Interviewer: The target is glutamyl-tRNA reductase from Lentilactobacillus, possibly one domain of it: MFVIYIGLDFKKLPLDIRENFVFSKSELPAANSALNSEKSILENVILSTCNRTEIYAVVDQIHTGQYYLKRFLARWFNVSLKEIEKFGSYSIKTGRDYSFI

The starting antibody Fv, with heavy (HC) and light (LC) chains each numbered sequentially: VH: DVQLQESGPSLVKPSQTLSLTCSVTGDSVSSRDWSWIRKFPGNRLEYMGYVDMRGITTYNPSLKSRISITRDTSKNQYYLDLNSVTTEDTATYYCANYNAVYWGQGTLVTVSA VL: DIVLTQSPATLSVTPGNSVSLSCRASQSVKRFLHWYQQKSHESPRLLIKYATILMSGIPSRFSGSGSGTDFTLSINSVETEDFGMYFCQQTNSEPLTFGGGTKLEIK

Predicted starting complex, target first:
């Protein structure tokens, strides 16, 4: 069981897609539920502010989990997977670190 | 920005293969998941299948033995092949991205002798 | 396959009145239920994603509610441009499926 992270810094996004990477407060329950339904995603939390969107996920496999996390974002925001990969900041935490959920 | 355009024959004979092209502009065909959806006479919609960015396909089981969805990144196109058509395959065929925000205009394909 | 049953099949309404369209799933689709509009001679248009989230550019007279198996699309003060077909779609389970549609016609 692993913890993965993706961050999207809105200052690094092209203007035409920047507005599409914000989760409103009213969207967050549906977005968290949709992400939790993706393969390999066991637990998740979405943090979205005016400056960036951050997602933490507990996954059963790192590479599979990263793919489905990125696919969720691409599908939710209607952007290409390459744009998610280009503009996202990624990290992986190993072991039983589960404190953010 | 993203535009989709279907092309192909409007008339196909029974037992032949229906082949359609979707031309994509404003995005790379390799960067998104792309689907085919058809609308029958009587306004019934069917999700036929999609190809994901990895090139992996998912087909409606009702069509799995007859359907093929492929891509050509050099032409920025993706394709539908539907084998062994019958008059029951007469429909308007749409290309769309997976979450169906972008749709082509649709092309009517009639299957008749 | 998850069957989506839409009712009524046809709904006649005088402009200015409000309507509700039903979509019922044969098993839970959680919140993975989406609503489309298709006017005559046009491609379908996504109105509402994930049961309740209104798409950008869609008039606020449209709203969605429900979860699990019972879903509703509501149109407050129907306008003549709202005439057409309305479809629900689920993306909880493959194959992805559509409802049979509701025809909204102007009385």
């Amino acid at each position: 069981m692993f913890v993965i992270y993706i961050g999207l810094d809105f200052k690094k996004l092209p203007l035409d897609i920047r507005e599409n990477f914000v989760f409103s407060k009213s969207e967050l329950p549906a977005a968290n539920s949709a992400l939790n339904s993706e393969k390999s995603i066991l637990e998740n939390v979405i943090l979205s502010t005016c400056n960036r969107t951050e997602i933490y996920a507990v996954v059963d496999q790192i590479h599979t989990g990263q793919y489905y996390l990125k696919r969720f974002l691409a599908r939710w925001f209607n952007v290409s997977l390459k744009e998610i990969e280009k503009f996202g900041s990624y990290s992986i935490k190993t072991g039983r670190d589960y404190s953010f959920i | 920005d993203v535009q989709l355009q279907e092309s192909g024959p409007s008339l196909v004979k029974p037992s032949q293969t229906l082949s359609l092209t979707c031309s994509v502009t404003g995005d790379s065909v390799s960067s998104r998941d792309w689907s085919w959806i058809r609308k029958f006479p009587g306004n019934r919609l069917e999700y036929m299948g999609y190809v994901d960015m990895r090139g992996i396909t998912t087909y409606n089981p009702s069509l799995k033995s007859r359907i093929s969805i492929t891509r050509d990144t050099s032409k920025n196109q993706y394709y539908l092949d539907l084998n062994s058509v019958t008059t029951e395959d007469t429909a308007t065929y749409y290309c769309a991205n997976y979450n169906a925000v972008y749709w082509g205009q649709g092309t009517l394909v009639t299957v008749s002798a | 396959d998850i069957v989506l049953t839409q009712s009524p099949a046809t709904l006649s309404v005088t402009p200015g009145n409000s309507v509700s369209l039903s979509c019922r799933a044969s098993q839970s689709v959680k919140r993975f239920l989406h609503w489309y509009q298709q006017k005559s001679h046009e491609s379908p248009r996504l109105l509402i994603k994930y049961a309740t989230i209104l798409m950008s550019g869609i008039p606020s007279r449209f709203s969605g509610s429900g979860s699990g198996t019972d879903f509703t699309l509501s149109i407050n003060s129907v306008e003549t441009e709202d005439f057409g077909m309305y479809f629900c779609q689920q993306t909880n389970s493959e194959p992805l499926t559509f409802g049979g549609g509701t025809k909204l016609e102007i009385k």

Designer: Every structure and outcome here is computed, with no experimental confirmation.

Interviewer: Tighter or looser binding after HC N97→A?

Designer: Tighter, by prediction, so this becomes the parent. The CDR-H3 asparagine hydrogen-bonds to target N78, while alanine makes no lasting contact. HC R32 also loses a bond to N78's backbone, but HC M53, R54 and N99 gain contacts with target Y67, Y68 and R75, respectively. The smaller residue may let the loops settle better.

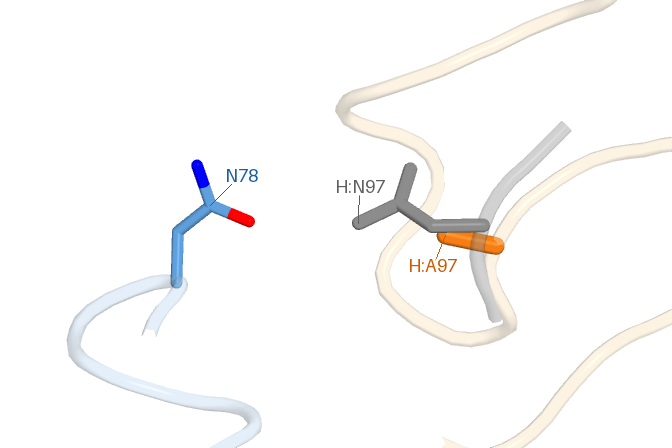
HC N97→A beside target N78, with the old side chain gray, the new one orange and the target's residues blue. Each close-up shows one of several predicted models, with close polar atoms joined by dashes; the discussion ignores those that don't recur across predictions.

Interviewer: If HC R54→V and HC Y102→F were the only differences from the parent, would binding stay the same?

Designer: No, predicted binding falls sharply, with no reliable pose. R54 in CDR-H2 lies against target Y67 and hydrogen-bonds to Y68; Y102 in CDR-H3 bonds to target N78. Neither replacement side chain can hydrogen-bond, but their effects can't be separated.

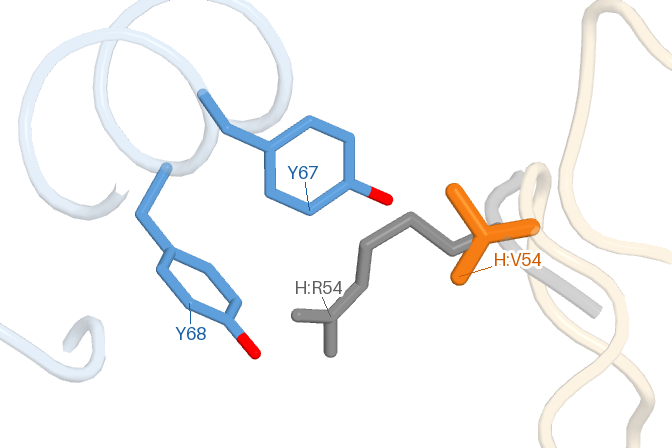
HC R54→V with target Y67 and Y68.

Interviewer: Does HC D33→N tend to improve or spoil binding?

Designer: It spoils it badly in the model, leaving the pose uncertain. This CDR-H1 aspartate forms a salt bridge with target R75. Asparagine is similar in size but neutral, which suggests the charge matters.

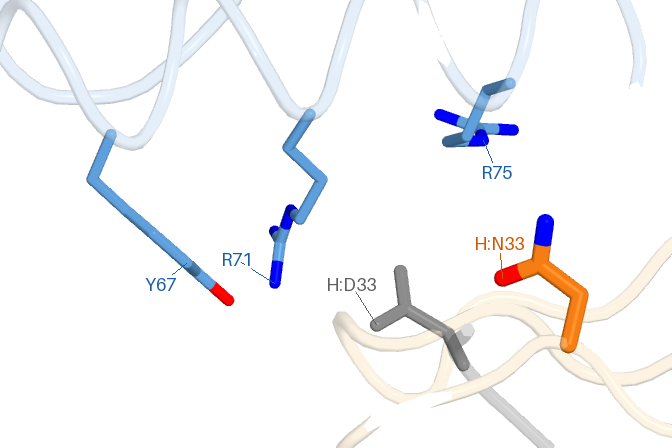
HC D33→N with target Y67, R71 and R75.

Interviewer: Tighter or looser after HC R32→V?

Designer: Much looser, as computed, and the complex can't be placed with confidence. The CDR-H1 arginine hydrogen-bonds to N78 and rests on V79 and S80 in a target loop. Valine probably lacks both the reach and the polar tip.

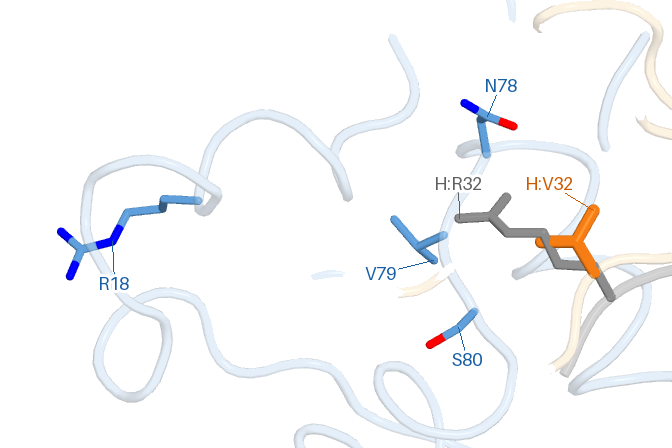
HC R32→V with target N78, V79 and S80.

Interviewer: With HC D27→E and HC Y98→R, would binding be unchanged?

Designer: No, it is predicted to drop steeply, without a trustworthy pose. D27 in CDR-H1 only grazes target S80, while Y98 in CDR-H3 leans on target R75. An arginine there could repel R75, though neither mutation is tested alone.

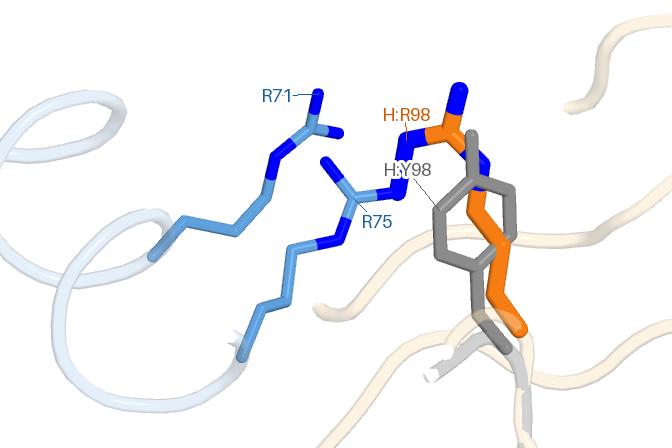
HC Y98→R with target R71 and R75.

Interviewer: Does HC N99→S help or hurt?

Designer: It hurts predicted binding. The CDR-H3 asparagine touches target R75 and hydrogen-bonds to its backbone and to N78. Serine keeps only the N78 bond, perhaps being too short to span both. HC R32 regains its bond to N78's backbone, but HC M53 leaves target Y67.

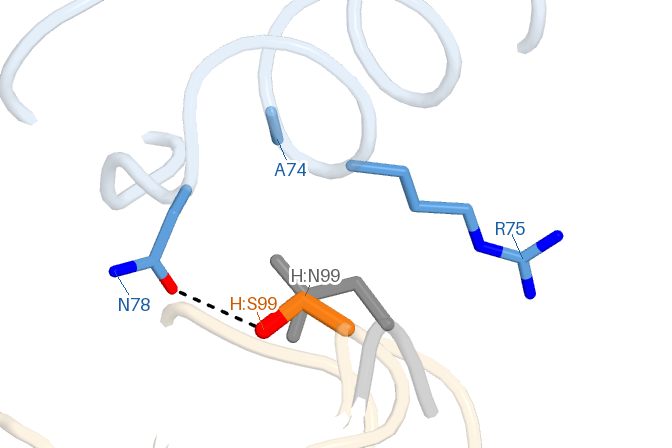
HC N99→S with target A74, R75 and N78.

Interviewer: Tighter or looser with HC R32→G plus LC Y50→R?

Designer: Far looser in the prediction, with no dependable pose. Glycine removes the side chain that holds the target's N78 loop. LC Y50 in CDR-L2 covers target A30, A34 and W76, a nonpolar patch that probably suits a ring better than a charge. Either change could be responsible.

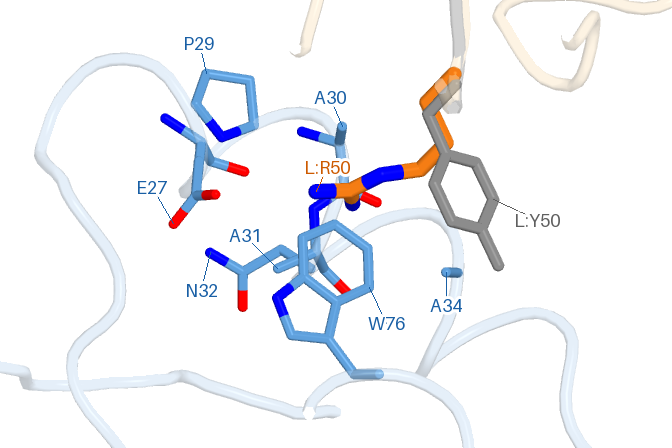
LC Y50→R laid onto the parent's pose, with target A30, A34 and W76 among the residues drawn.

Interviewer: If only LC K49→I differed, would binding hold steady?

Designer: No, the model has it weakening greatly, and the pose becomes unreliable. This framework lysine lies along target W76 and hydrogen-bonds to its backbone. Isoleucine can't make that bond, and its branched shape may fit poorly.

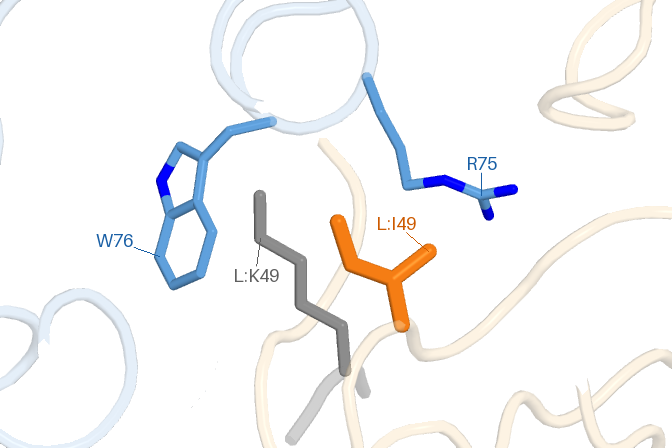
LC K49→I with target R75 and W76.

Interviewer: Do HC N99→Y and LC F32→G together improve or spoil binding?

Designer: They are expected to spoil it. Tyrosine still touches target R75 but gives up both of the asparagine's hydrogen bonds. In CDR-L1, glycine loses the phenylalanine's contacts with S33, A34 and S37 on a target helix. Both losses plausibly contribute.

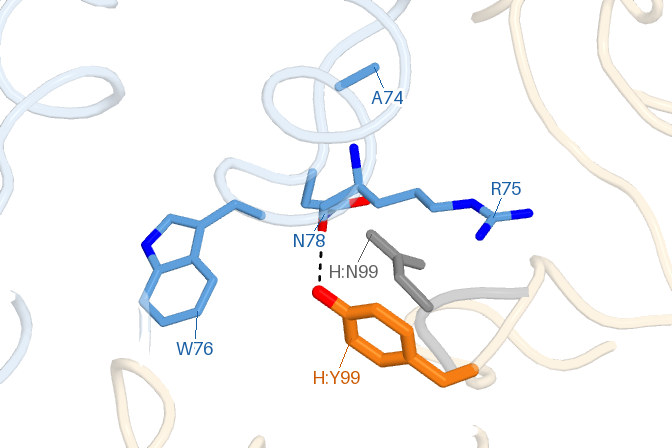
HC N99→Y with target R75, W76 and N78.

Interviewer: Tighter or looser after HC S31→G?

Designer: Predicted tighter, and this is the new parent. The CDR-H1 serine's contact with target S80 goes, while the backbone-to-backbone hydrogen bond with target L81 stays. Glycine's flexibility might ease that pairing, but the contacts alone don't explain the gain.

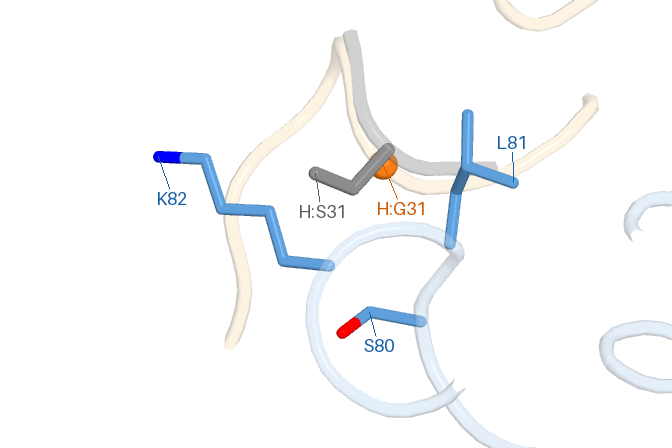
HC S31→G with target S80, L81 and K82.

Interviewer: Would binding be the same with HC R32→W?

Designer: No, computed binding drops a long way, and no convincing pose emerges. In this parent, arginine hydrogen-bonds to both the side chain and backbone of target N78 and touches V79. With small and bulky replacements both faring poorly, its long, flexible hydrogen-bond donor seems to be what counts.

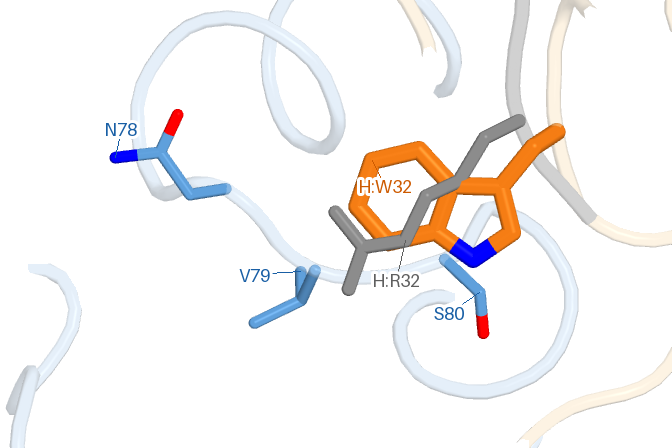
HC R32→W with target N78, V79 and S80.

Interviewer: Is binding helped or harmed by HC D33→E with LC R31→Y?

Designer: Helped, in the model, and both carry forward into the parent. Glutamate keeps the negative charge and reaches further, forming salt bridges with target R71 as well as R75. In CDR-L1, arginine touches only target A30, whereas the tyrosine ring spreads across P29, A30 and S33. Elsewhere, HC R32 picks up target S80, LC Y50 leaves A30, and LC K49 stops lying against W76. Neither mutation can take the credit alone.

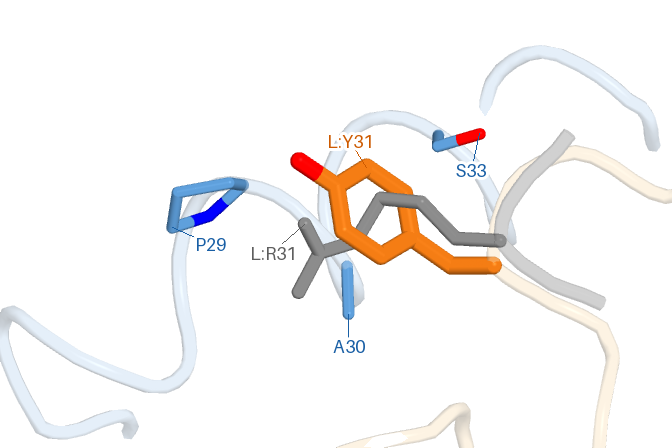
LC R31→Y with target P29, A30 and S33.

Interviewer: Tighter or looser after LC K49→N?

Designer: Neither, really, by prediction, so lysine stays. Asparagine loses the hydrogen bond to target W76's backbone, so that bond looks dispensable here. Isoleucine's poor showing may reflect its shape or greasiness, or the earlier parent, in which lysine also rested against W76.

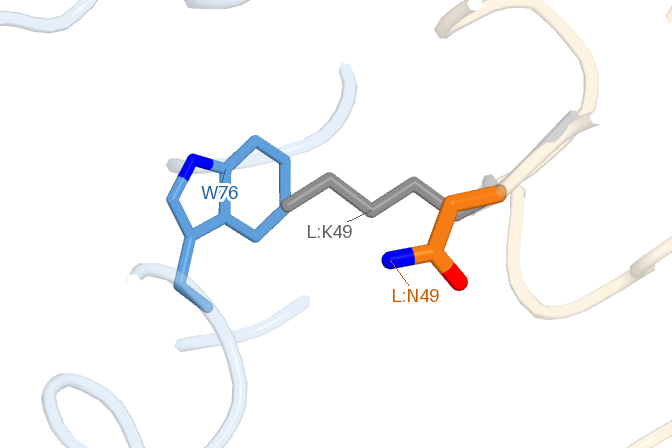
LC K49→N with target W76.

Interviewer: If HC M53→F were the sole difference, would binding remain the same?

Designer: Yes, it is modelled as about the same, and the parent stands. The CDR-H2 methionine nestles against target Y67, R71 and L81. Phenylalanine keeps those and adds A74, but HC R54 loses its bond to target Y68, possibly cancelling the benefit.

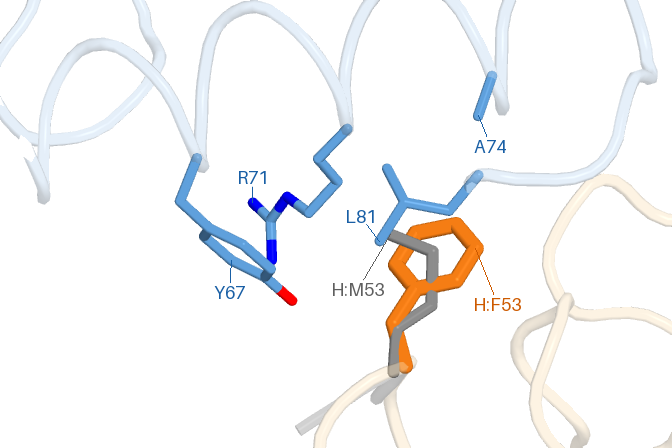
HC M53→F with target Y67, R71, A74 and L81.

Interviewer: Does HC Y50→N tend to improve or spoil binding?

Designer: It seems to do neither in the prediction, and isn't kept. This CDR-H2 tyrosine only brushes target R71 and R75, so there is probably little to lose when asparagine makes no regular contact. HC D52 gains a hydrogen bond to target Y67, while LC Y31 slips off target S33.

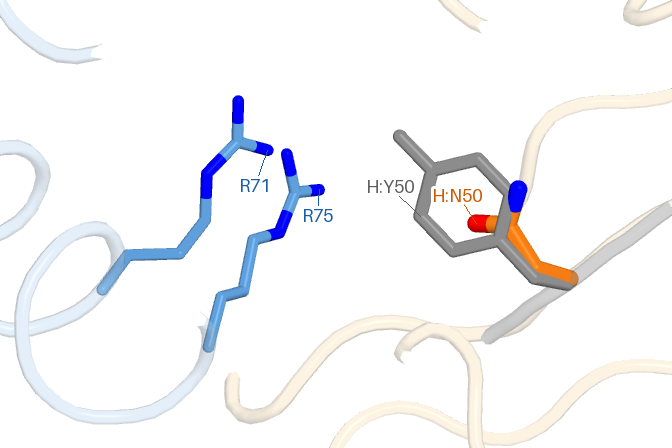
HC Y50→N with target R71 and R75.

Interviewer: Tighter or looser with HC G31→Q?

Designer: Predicted binding hardly moves, so glycine remains. Glutamine preserves the backbone bond to target L81, touches K82 and hydrogen-bonds to its backbone, and HC D52 bonds to target Y67. The extra contacts bring no evident gain. Since glutamine matches glycine, flexibility alone is unlikely to explain glycine's edge over serine.

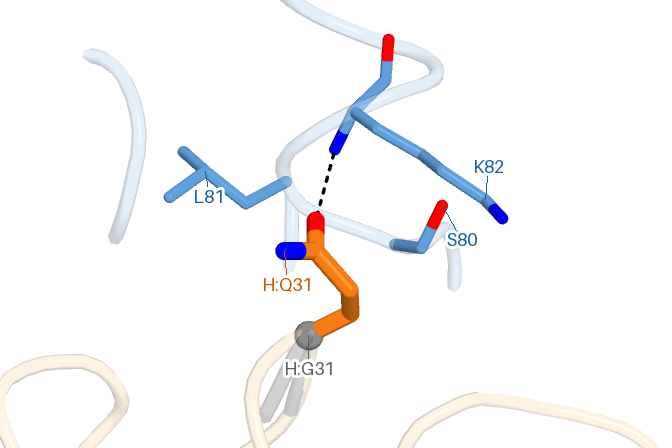
HC G31→Q with target S80, L81 and K82.

Interviewer: Would HC Y98→D leave binding unchanged?

Designer: No, it is predicted to decrease. Aspartate trades the ring's contact with target R75 for a salt bridge, and LC K49 settles back against target W76. HC E33 already pairs with R75, so a second acid may offer less than an aromatic face against the arginine.

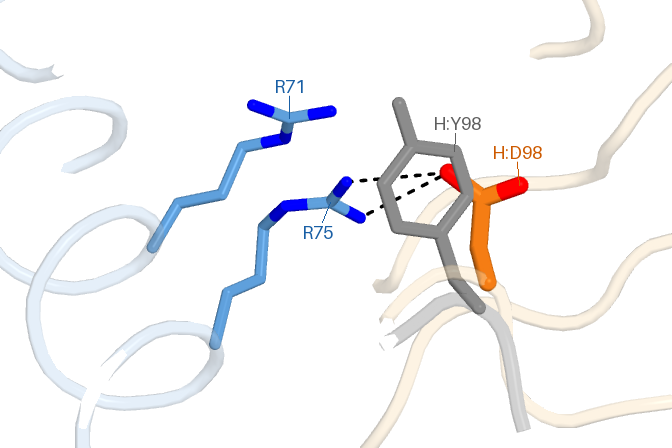
HC Y98→D with target R71 and R75.

Interviewer: Which design is best overall?

Designer: The one carrying HC S31→G, D33→E and N97→A with LC R31→Y. Its interface is confidently modelled, and its predicted binding is far better than the starting design's.

Its sequence is: VH: DVQLQESGPSLVKPSQTLSLTCSVTGDSVSGREWSWIRKFPGNRLEYMGYVDMRGITTYNPSLKSRISITRDTSKNQYYLDLNSVTTEDTATYYCAAYNAVYWGQGTLVTVSA VL: DIVLTQSPATLSVTPGNSVSLSCRASQSVKYFLHWYQQKSHESPRLLIKYATILMSGIPSRFSGSGSGTDFTLSINSVETEDFGMYFCQQTNSEPLTFGGGTKLEIK

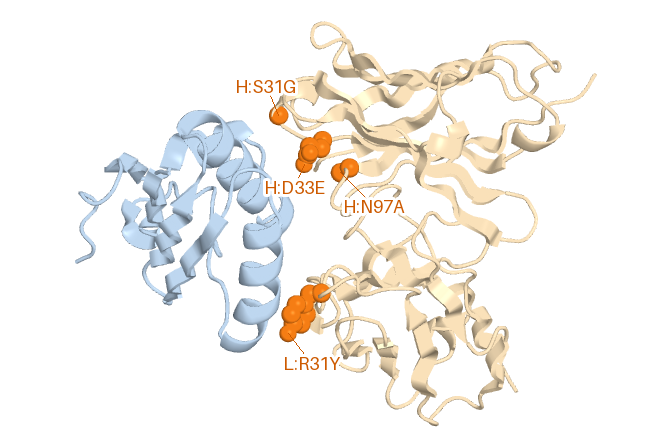
The whole final complex, with the target pale blue, the binder pale orange and side chains that differ from the start as orange spheres.

Interviewer: What does this target want from a binder?

Designer: Around target R71 and R75, the predictions favor an acid at HC 33, with glutamate reaching both, and tyrosine at HC 98. For the target's N78 loop, they favor arginine at HC 32 and asparagine at HC 99, with a small alanine at HC 97. HC 31 pairs with target L81 through its backbone and accepts glycine or glutamine. HC 53 takes either methionine or phenylalanine against target Y67 and L81.

The best design also lays aromatic rings at LC 31, 32 and 50 over target P29 to S37 and W76, and makes hydrogen bonds from HC R54 and Y102, though these positions are only changed in pairs.

The predictions argue against neutralizing HC 33, replacing HC R32, shortening HC N99, charging HC 98 or putting isoleucine at LC 49. An added hydrogen bond or salt bridge does not by itself make predicted binding tighter.